Mutating a minibinder against a YchJ-like protein

The target was a YchJ-like middle NTF2-like domain-containing protein from Pseudomonadota: MLLCPCGSQNTYEKCCGLYLDSHQMPQTPEQLMRSRYTAYSLGKIEYIKCTMKGKALIGFNEFEAAQWAKRVKWIDLKVIKSEIPATNVGFVEFAARFSEQNQMQLIHEVSEFHKENGRWYYVCGVHKPNLNKIPKLQVARNAPCPCGSGKKFKNCHAK

The starting design was a helical minibinder of 64 residues: QDEAFKLVLERARASFNDPDASEEERASYRRVLEEAVREYDEEGGEKSENQREYIRVARELLAQ

The site spanned several target strands, where hydrophobic V89, F91 and V110 lay alongside polar E83, E112, H114 and E116. It also took in the target loop from P85 to N88 and the lysines K53 and K55. The binder faced it with helices 1 and 2. All structures and outcomes here were computed predictions, plausible but never checked by experiment. Each variant mutated the current lead, initially the starting design, and was compared with it.

The first variant was F5V+E25Y+S28E+R31E. In helix 1, F5 had rested on target P85 and A86. In helix 2, E25 had formed a salt bridge with target K55, S28 had hydrogen-bonded to target H114 and E116, and R31 had paired with that same E116. The variant came out far behind in the prediction, with no reliable placement. Putting glutamates beside target E116 probably replaced attraction with repulsion.

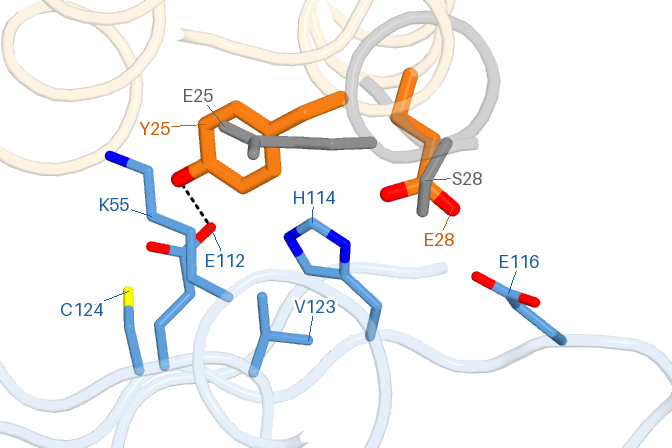
S28E and E25Y near target K55, H114 and E116, with old side chains gray, new ones orange and target residues blue. Throughout, dashed lines are the polar contacts of just the one model drawn; the text counts only contacts that most of the models share.

R11E+S28L changed the helix 1 arginine that paired with target E112 and the serine that bonded to target H114 and E116. This pair fell far behind, and its position on the target was uncertain. Either mutation could have been responsible, since glutamate would repel the arginine's partner and a leucine side chain cannot hydrogen-bond.

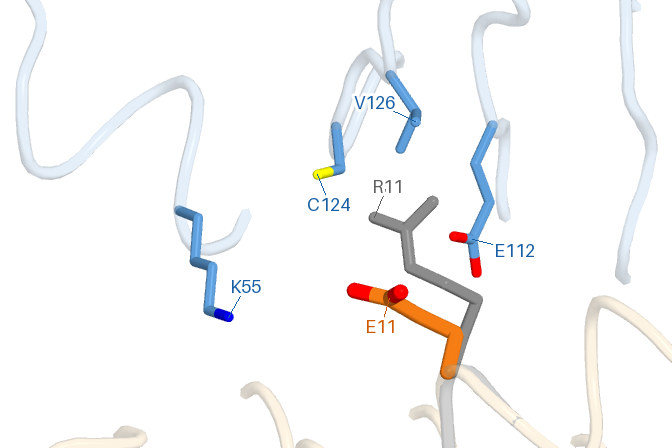
R11E overlaid on the lead's pose, near target K55 and E112.

E25R+E35D altered helix 2, where E25 had paired with target K55 and E35 had leaned on target T87. The prediction put it far behind. No dependable complex emerged, possibly because arginine brought a positive charge up to the target lysine.

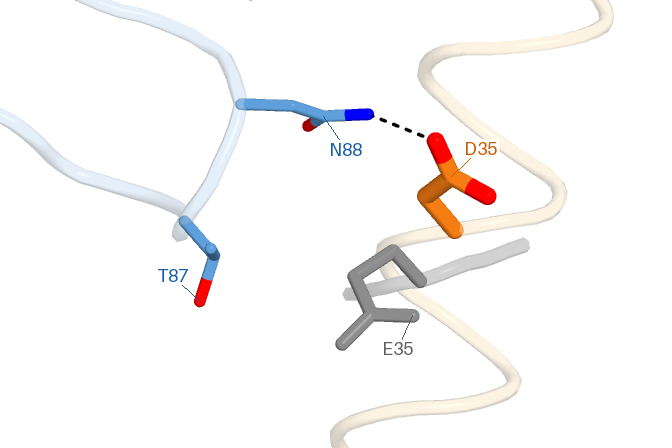
E35D beside target T87 and N88.

In L7R+A36L, the old helix 1 leucine had lain against target F91, while the helix 2 alanine had only grazed target A86. The variant came out ahead and became the current lead. R7 reached both F91 and V110 on the target, and L36 brushed target P85 and A86. Binder R31 and E35 gained hydrogen bonds to the target loop, while F5 and V32 lost some contact with it. Extra nonpolar contact may have helped, but the two contributions could not be separated.

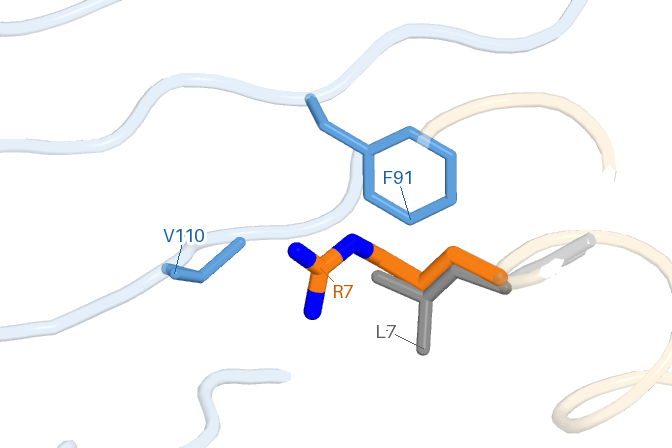
L7R with target F91 and V110.

E35S shortened a side chain that now hydrogen-bonded to target T87 and lay against N88. It finished ahead in the prediction and was carried forward. The serine bonded to target N88, and binder L36 and E39 settled against target P85 and T87 respectively, although binder V8 and E25 lost some packing. In this background, a smaller residue perhaps let helix 2 sit closer to the loop.

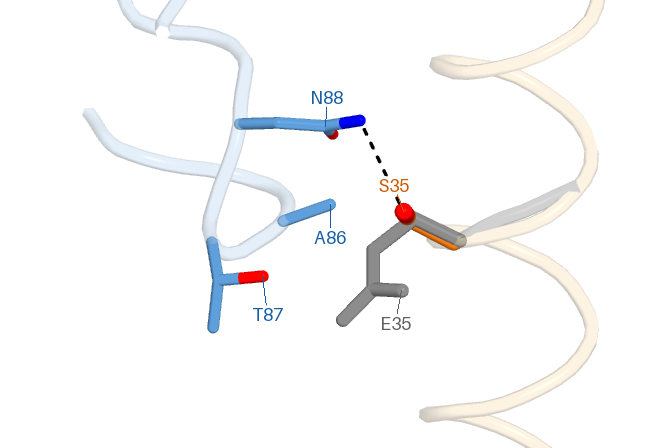
E35S beside target A86, T87 and N88.

Next came Q1S+F5M+L9V+V57Q. The backbone of Q1 had bonded to target E83 and F5 had touched target P85, whereas binder L9 in helix 1 and V57 in helix 3 had no lasting contact. This set came out ahead, and all four mutations entered the current lead. S1 hydrogen-bonded to target E83, M5 only skimmed target P85, and binder V8 regained its contact with that proline. V9 and Q57 stayed off the target. A better fit near the start of helix 1 was one possible explanation.

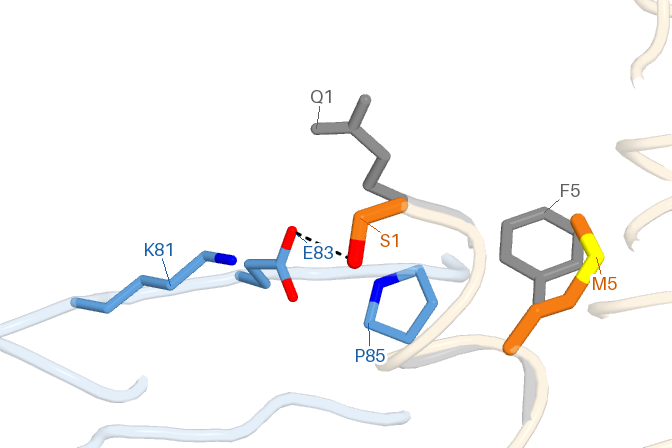
Q1S and F5M near target K81, E83 and P85.

R7Y+V8S+V32L+S35L involved both helices. R7 had covered target F91 and V110, V8 had nestled among target P85, V89 and F91, V32 had met target V89 and H114, and S35 had bonded to target N88. The result landed far behind, without a credible docked position. Serine probably suited the hydrophobic patch poorly, and the larger residues may have crowded their neighbours.

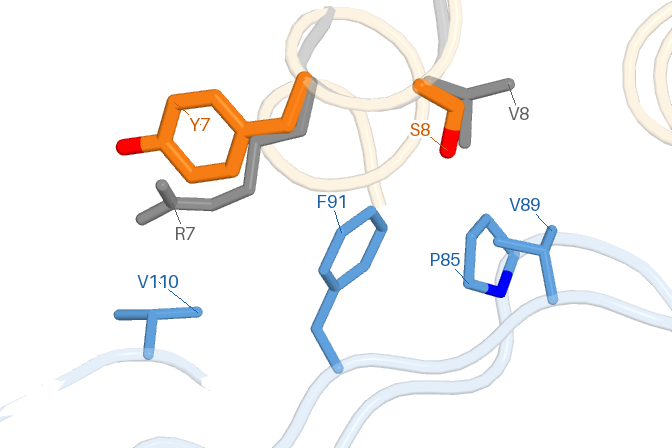
R7Y and V8S overlaid on the lead's pose, with target P85, V89, F91 and V110.

R7L+R11T+E25D+E39F replaced the arginine over target F91 and the salt-bridge partners of target E112 and K55. It also replaced E39 in helix 2, which had hydrogen-bonded to the side chain and backbone of target T87. It came out far behind and could not be placed with confidence. Disturbing so many polar contacts together was the likely cause.

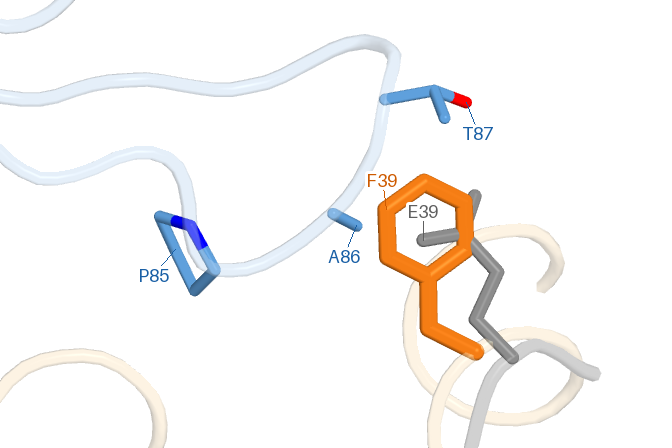
E39F overlaid on the lead's pose, beside target P85, A86 and T87.

Before A4W+E24Q+S35T+E39P, A4 in helix 1 had fitted against target E83 and P85, E24 in helix 2 had paired with target K53, and S35 and E39 had bonded to the target loop. The prediction left this variant far behind, its placement unresolved. Tryptophan may have been too large for the alanine's space, and proline may have distorted helix 2.

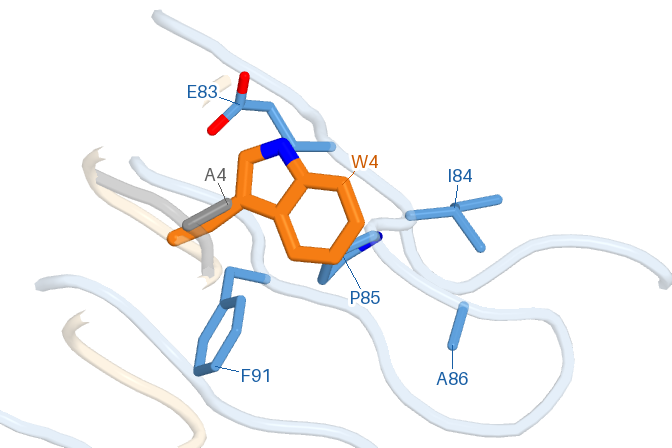
A4W overlaid on the lead's pose, near target E83, P85 and F91.

A4K+Y29A changed that alanine together with a helix 2 tyrosine, which had lain against target E112 and H114 and hydrogen-bonded to the glutamate. The pair ended far behind. The binder sat differently, with K4 on target P85 and A29 out of contact. Losing the ring and its hydroxyl plausibly removed an anchor, though the lysine could also have forced the shift.

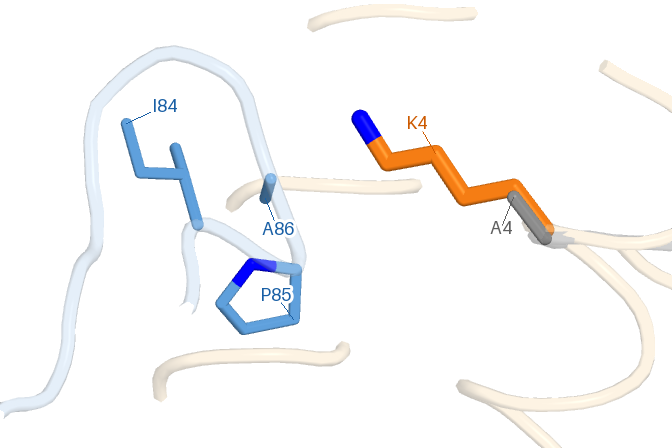
A4K near target I84, P85 and A86, with the old binder overlaid on the new pose.

L36K exchanged a leucine that rested on target P85 and A86. On its own, it put the design far behind in the prediction. The lysine still touched target A86 and even hydrogen-bonded to the backbone of P85. That bond probably could not repay the cost of losing nonpolar packing on the proline and partly shielding a charge from water.

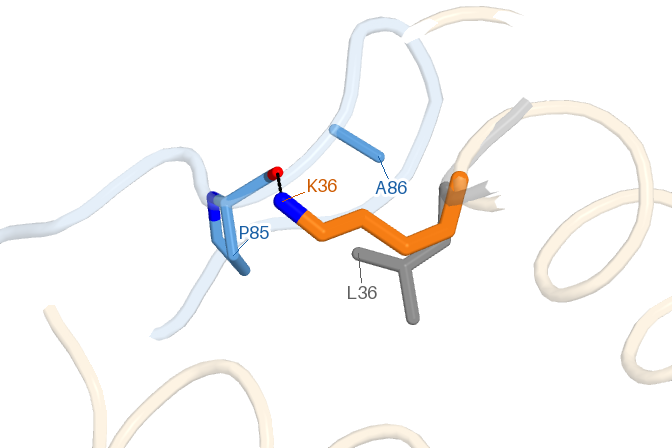
L36K with target P85 and A86.

With R11P+S35R, the outgoing residues were the arginine paired with target E112, which also lay near the like charge of target K55, and the serine bonded to target N88. This variant came out far behind, and the model found no convincing place for it. Proline would both remove the salt bridge and strain helix 1, while arginine may have crowded the target loop.

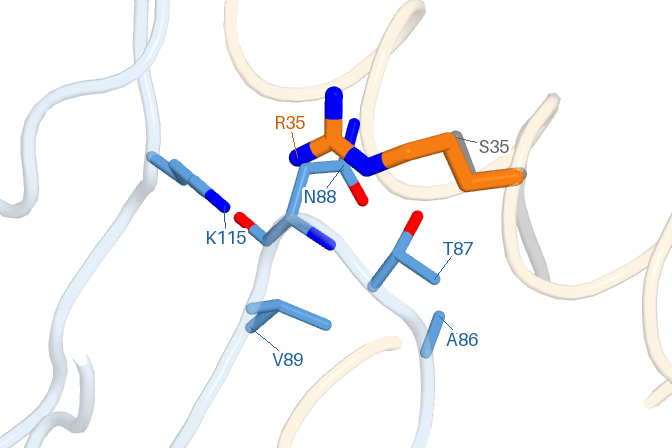
S35R overlaid on the lead's pose, beside target A86, T87, N88 and K115.

R7Y+E25W put aromatic rings where R7 had met target F91 and V110 and E25 had paired with target K55. It trailed far behind the current lead. The binder adopted another arrangement, in which neither ring held a contact. The lost salt bridge or the added bulk could have displaced it.

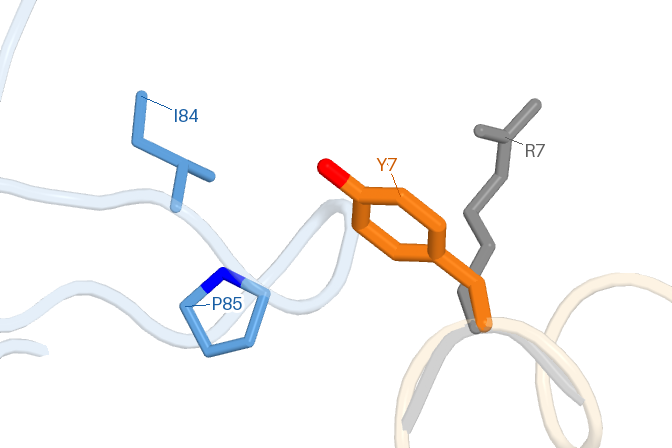
R7Y with target I84 and P85, the old binder overlaid on the new pose.

R11E+R31Q changed the arginines that paired with target E112 and E116, the second of which also had a backbone hydrogen bond with target N88. The prediction placed it far behind, with no trustworthy complex. The two target glutamates would have lost their positive partners, and E112 probably faced repulsion as well.

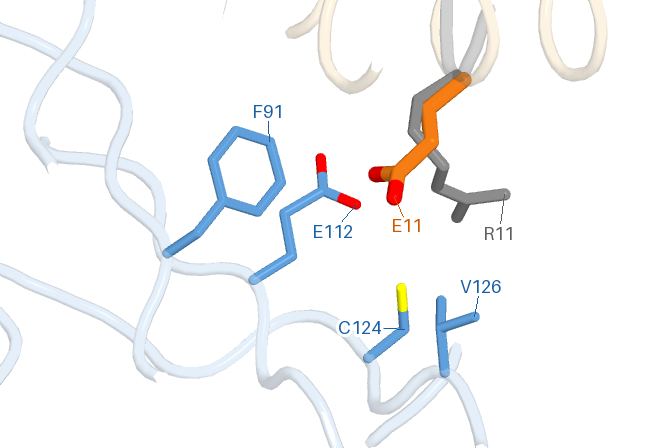
R11E overlaid on the lead's pose, near target F91, E112 and V126.

In A4T+M5F+R7L+L36A, A4 had touched target E83 and P85, M5 had skimmed that proline, R7 had covered target F91 and V110, and L36 had rested on target P85 and A86. The variant came out behind. T4 added a hydrogen bond to target E83 and contact with F91, and F5 still only grazed the proline. However, L7 missed target V110, A36 merely brushed target A86, and binder V8 left target P85. Thinner nonpolar packing probably outweighed the threonine's new contacts.

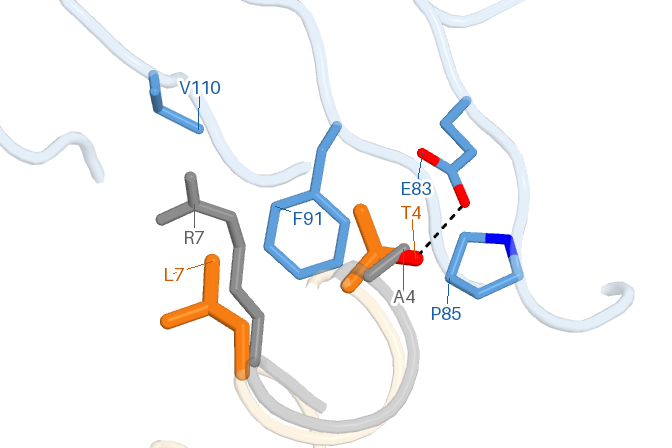
A4T and R7L with target E83, P85, F91 and V110.

E25W+S28H replaced the helix 2 partner of target K55 and the serine bonded to target H114 and E116. It finished far behind, with its position left in doubt. Tryptophan could not have kept the salt bridge, and histidine may not have fitted where the serine had.

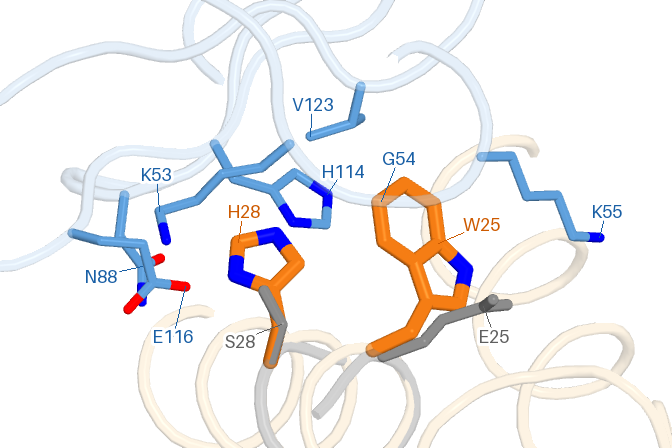
E25W and S28H overlaid on the lead's pose, near target K55, H114 and E116.

R7L+S35E restored two starting residues, where R7 had touched target F91 and V110 and S35 had bonded to target N88. It came out about level, and the current lead was kept. L7 touched only target F91, while E35 lay against target A86 and N88 and hydrogen-bonded to T87. Elsewhere, binder E3 paired with target K81, R11 reached target V126, and S1 gained a backbone bond to target E83. These gains may have offset the losses, and neither R7 nor S35 seemed indispensable in this background.

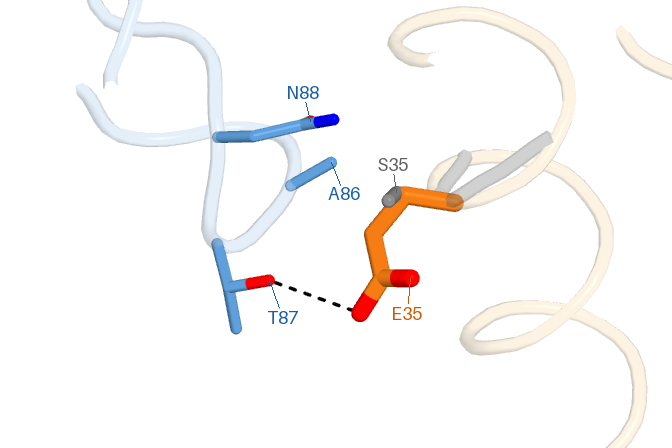
S35E beside target A86, T87 and N88.

E24D shortened the helix 2 glutamate that paired with target K53. The prediction was essentially unchanged, and the mutation was not carried forward. The aspartate held no lasting contact, while binder S1 gained a backbone bond to target E83. The salt bridge probably contributed little, as is common for charge pairs exposed to water.

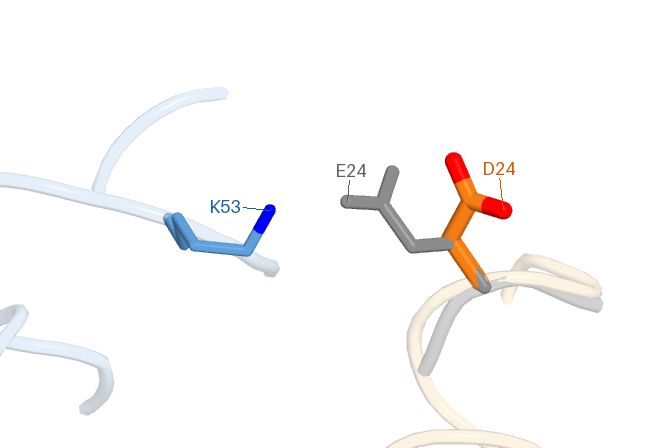
E24D near target K53.

S1H+A4N+S35H+E39G altered both helices' surroundings. S1 had bonded to target E83, A4 had fitted against target E83 and P85, and S35 and E39 had bonded to target N88 and T87 respectively. The variant fell far behind and had no reliable placement. Glycine would have removed the glutamate's bonds and may have loosened helix 2, though any of the four mutations could have contributed.

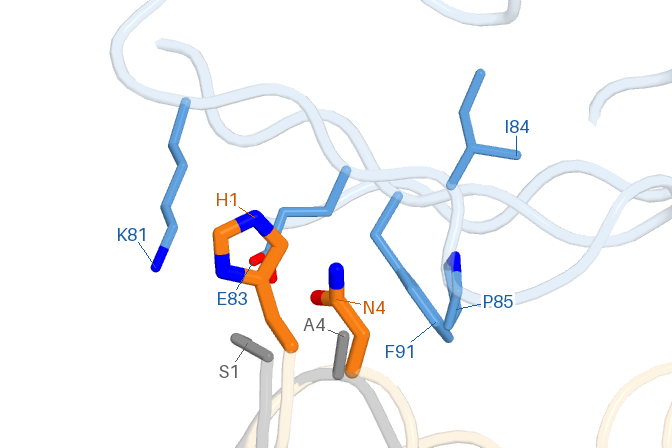
A4N and S1H overlaid on the lead's pose, near target K81, E83 and P85.

The best design overall carried Q1S+F5M+L7R+L9V+E35S+A36L+V57Q. It came out far ahead of the start in the prediction, with a confidently modelled interface. Its sequence was: SDEAMKRVVERARASFNDPDASEEERASYRRVLESLVREYDEEGGEKSENQREYIRQARELLAQ

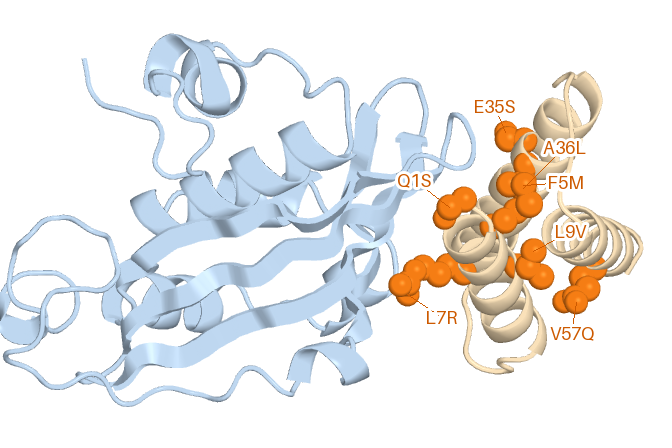
The whole final complex, with the target pale blue, the binder pale orange and the side chains that differ from the start as orange spheres.

On this target, the predictions favored nonpolar packing flanked by matched charges and hydrogen bonds. The packing came from a small binder A4 against target E83 and P85, valines at binder positions 8 and 32 over target V89 and its neighbours, and binder L36 on target P85 and A86. On the polar side, they favored arginines at binder positions 11 and 31 for target E112 and E116, a tyrosine at 29 and a small serine at 28 around target H114, and glutamates at 25 and 39 for target K55 and T87. Most of these positions were mutated only in combination, so their individual importance remained an inference.

There was more latitude at binder position 24, and at 7 and 35, where leucine with glutamate did about as well as arginine with serine. The clearest single thing to avoid was lysine in place of L36. The predictions also went against variants that reversed or removed the charges at 11, 25, 31 or 39, put bulky side chains at 4 or 28, or introduced proline or glycine into the interface helices.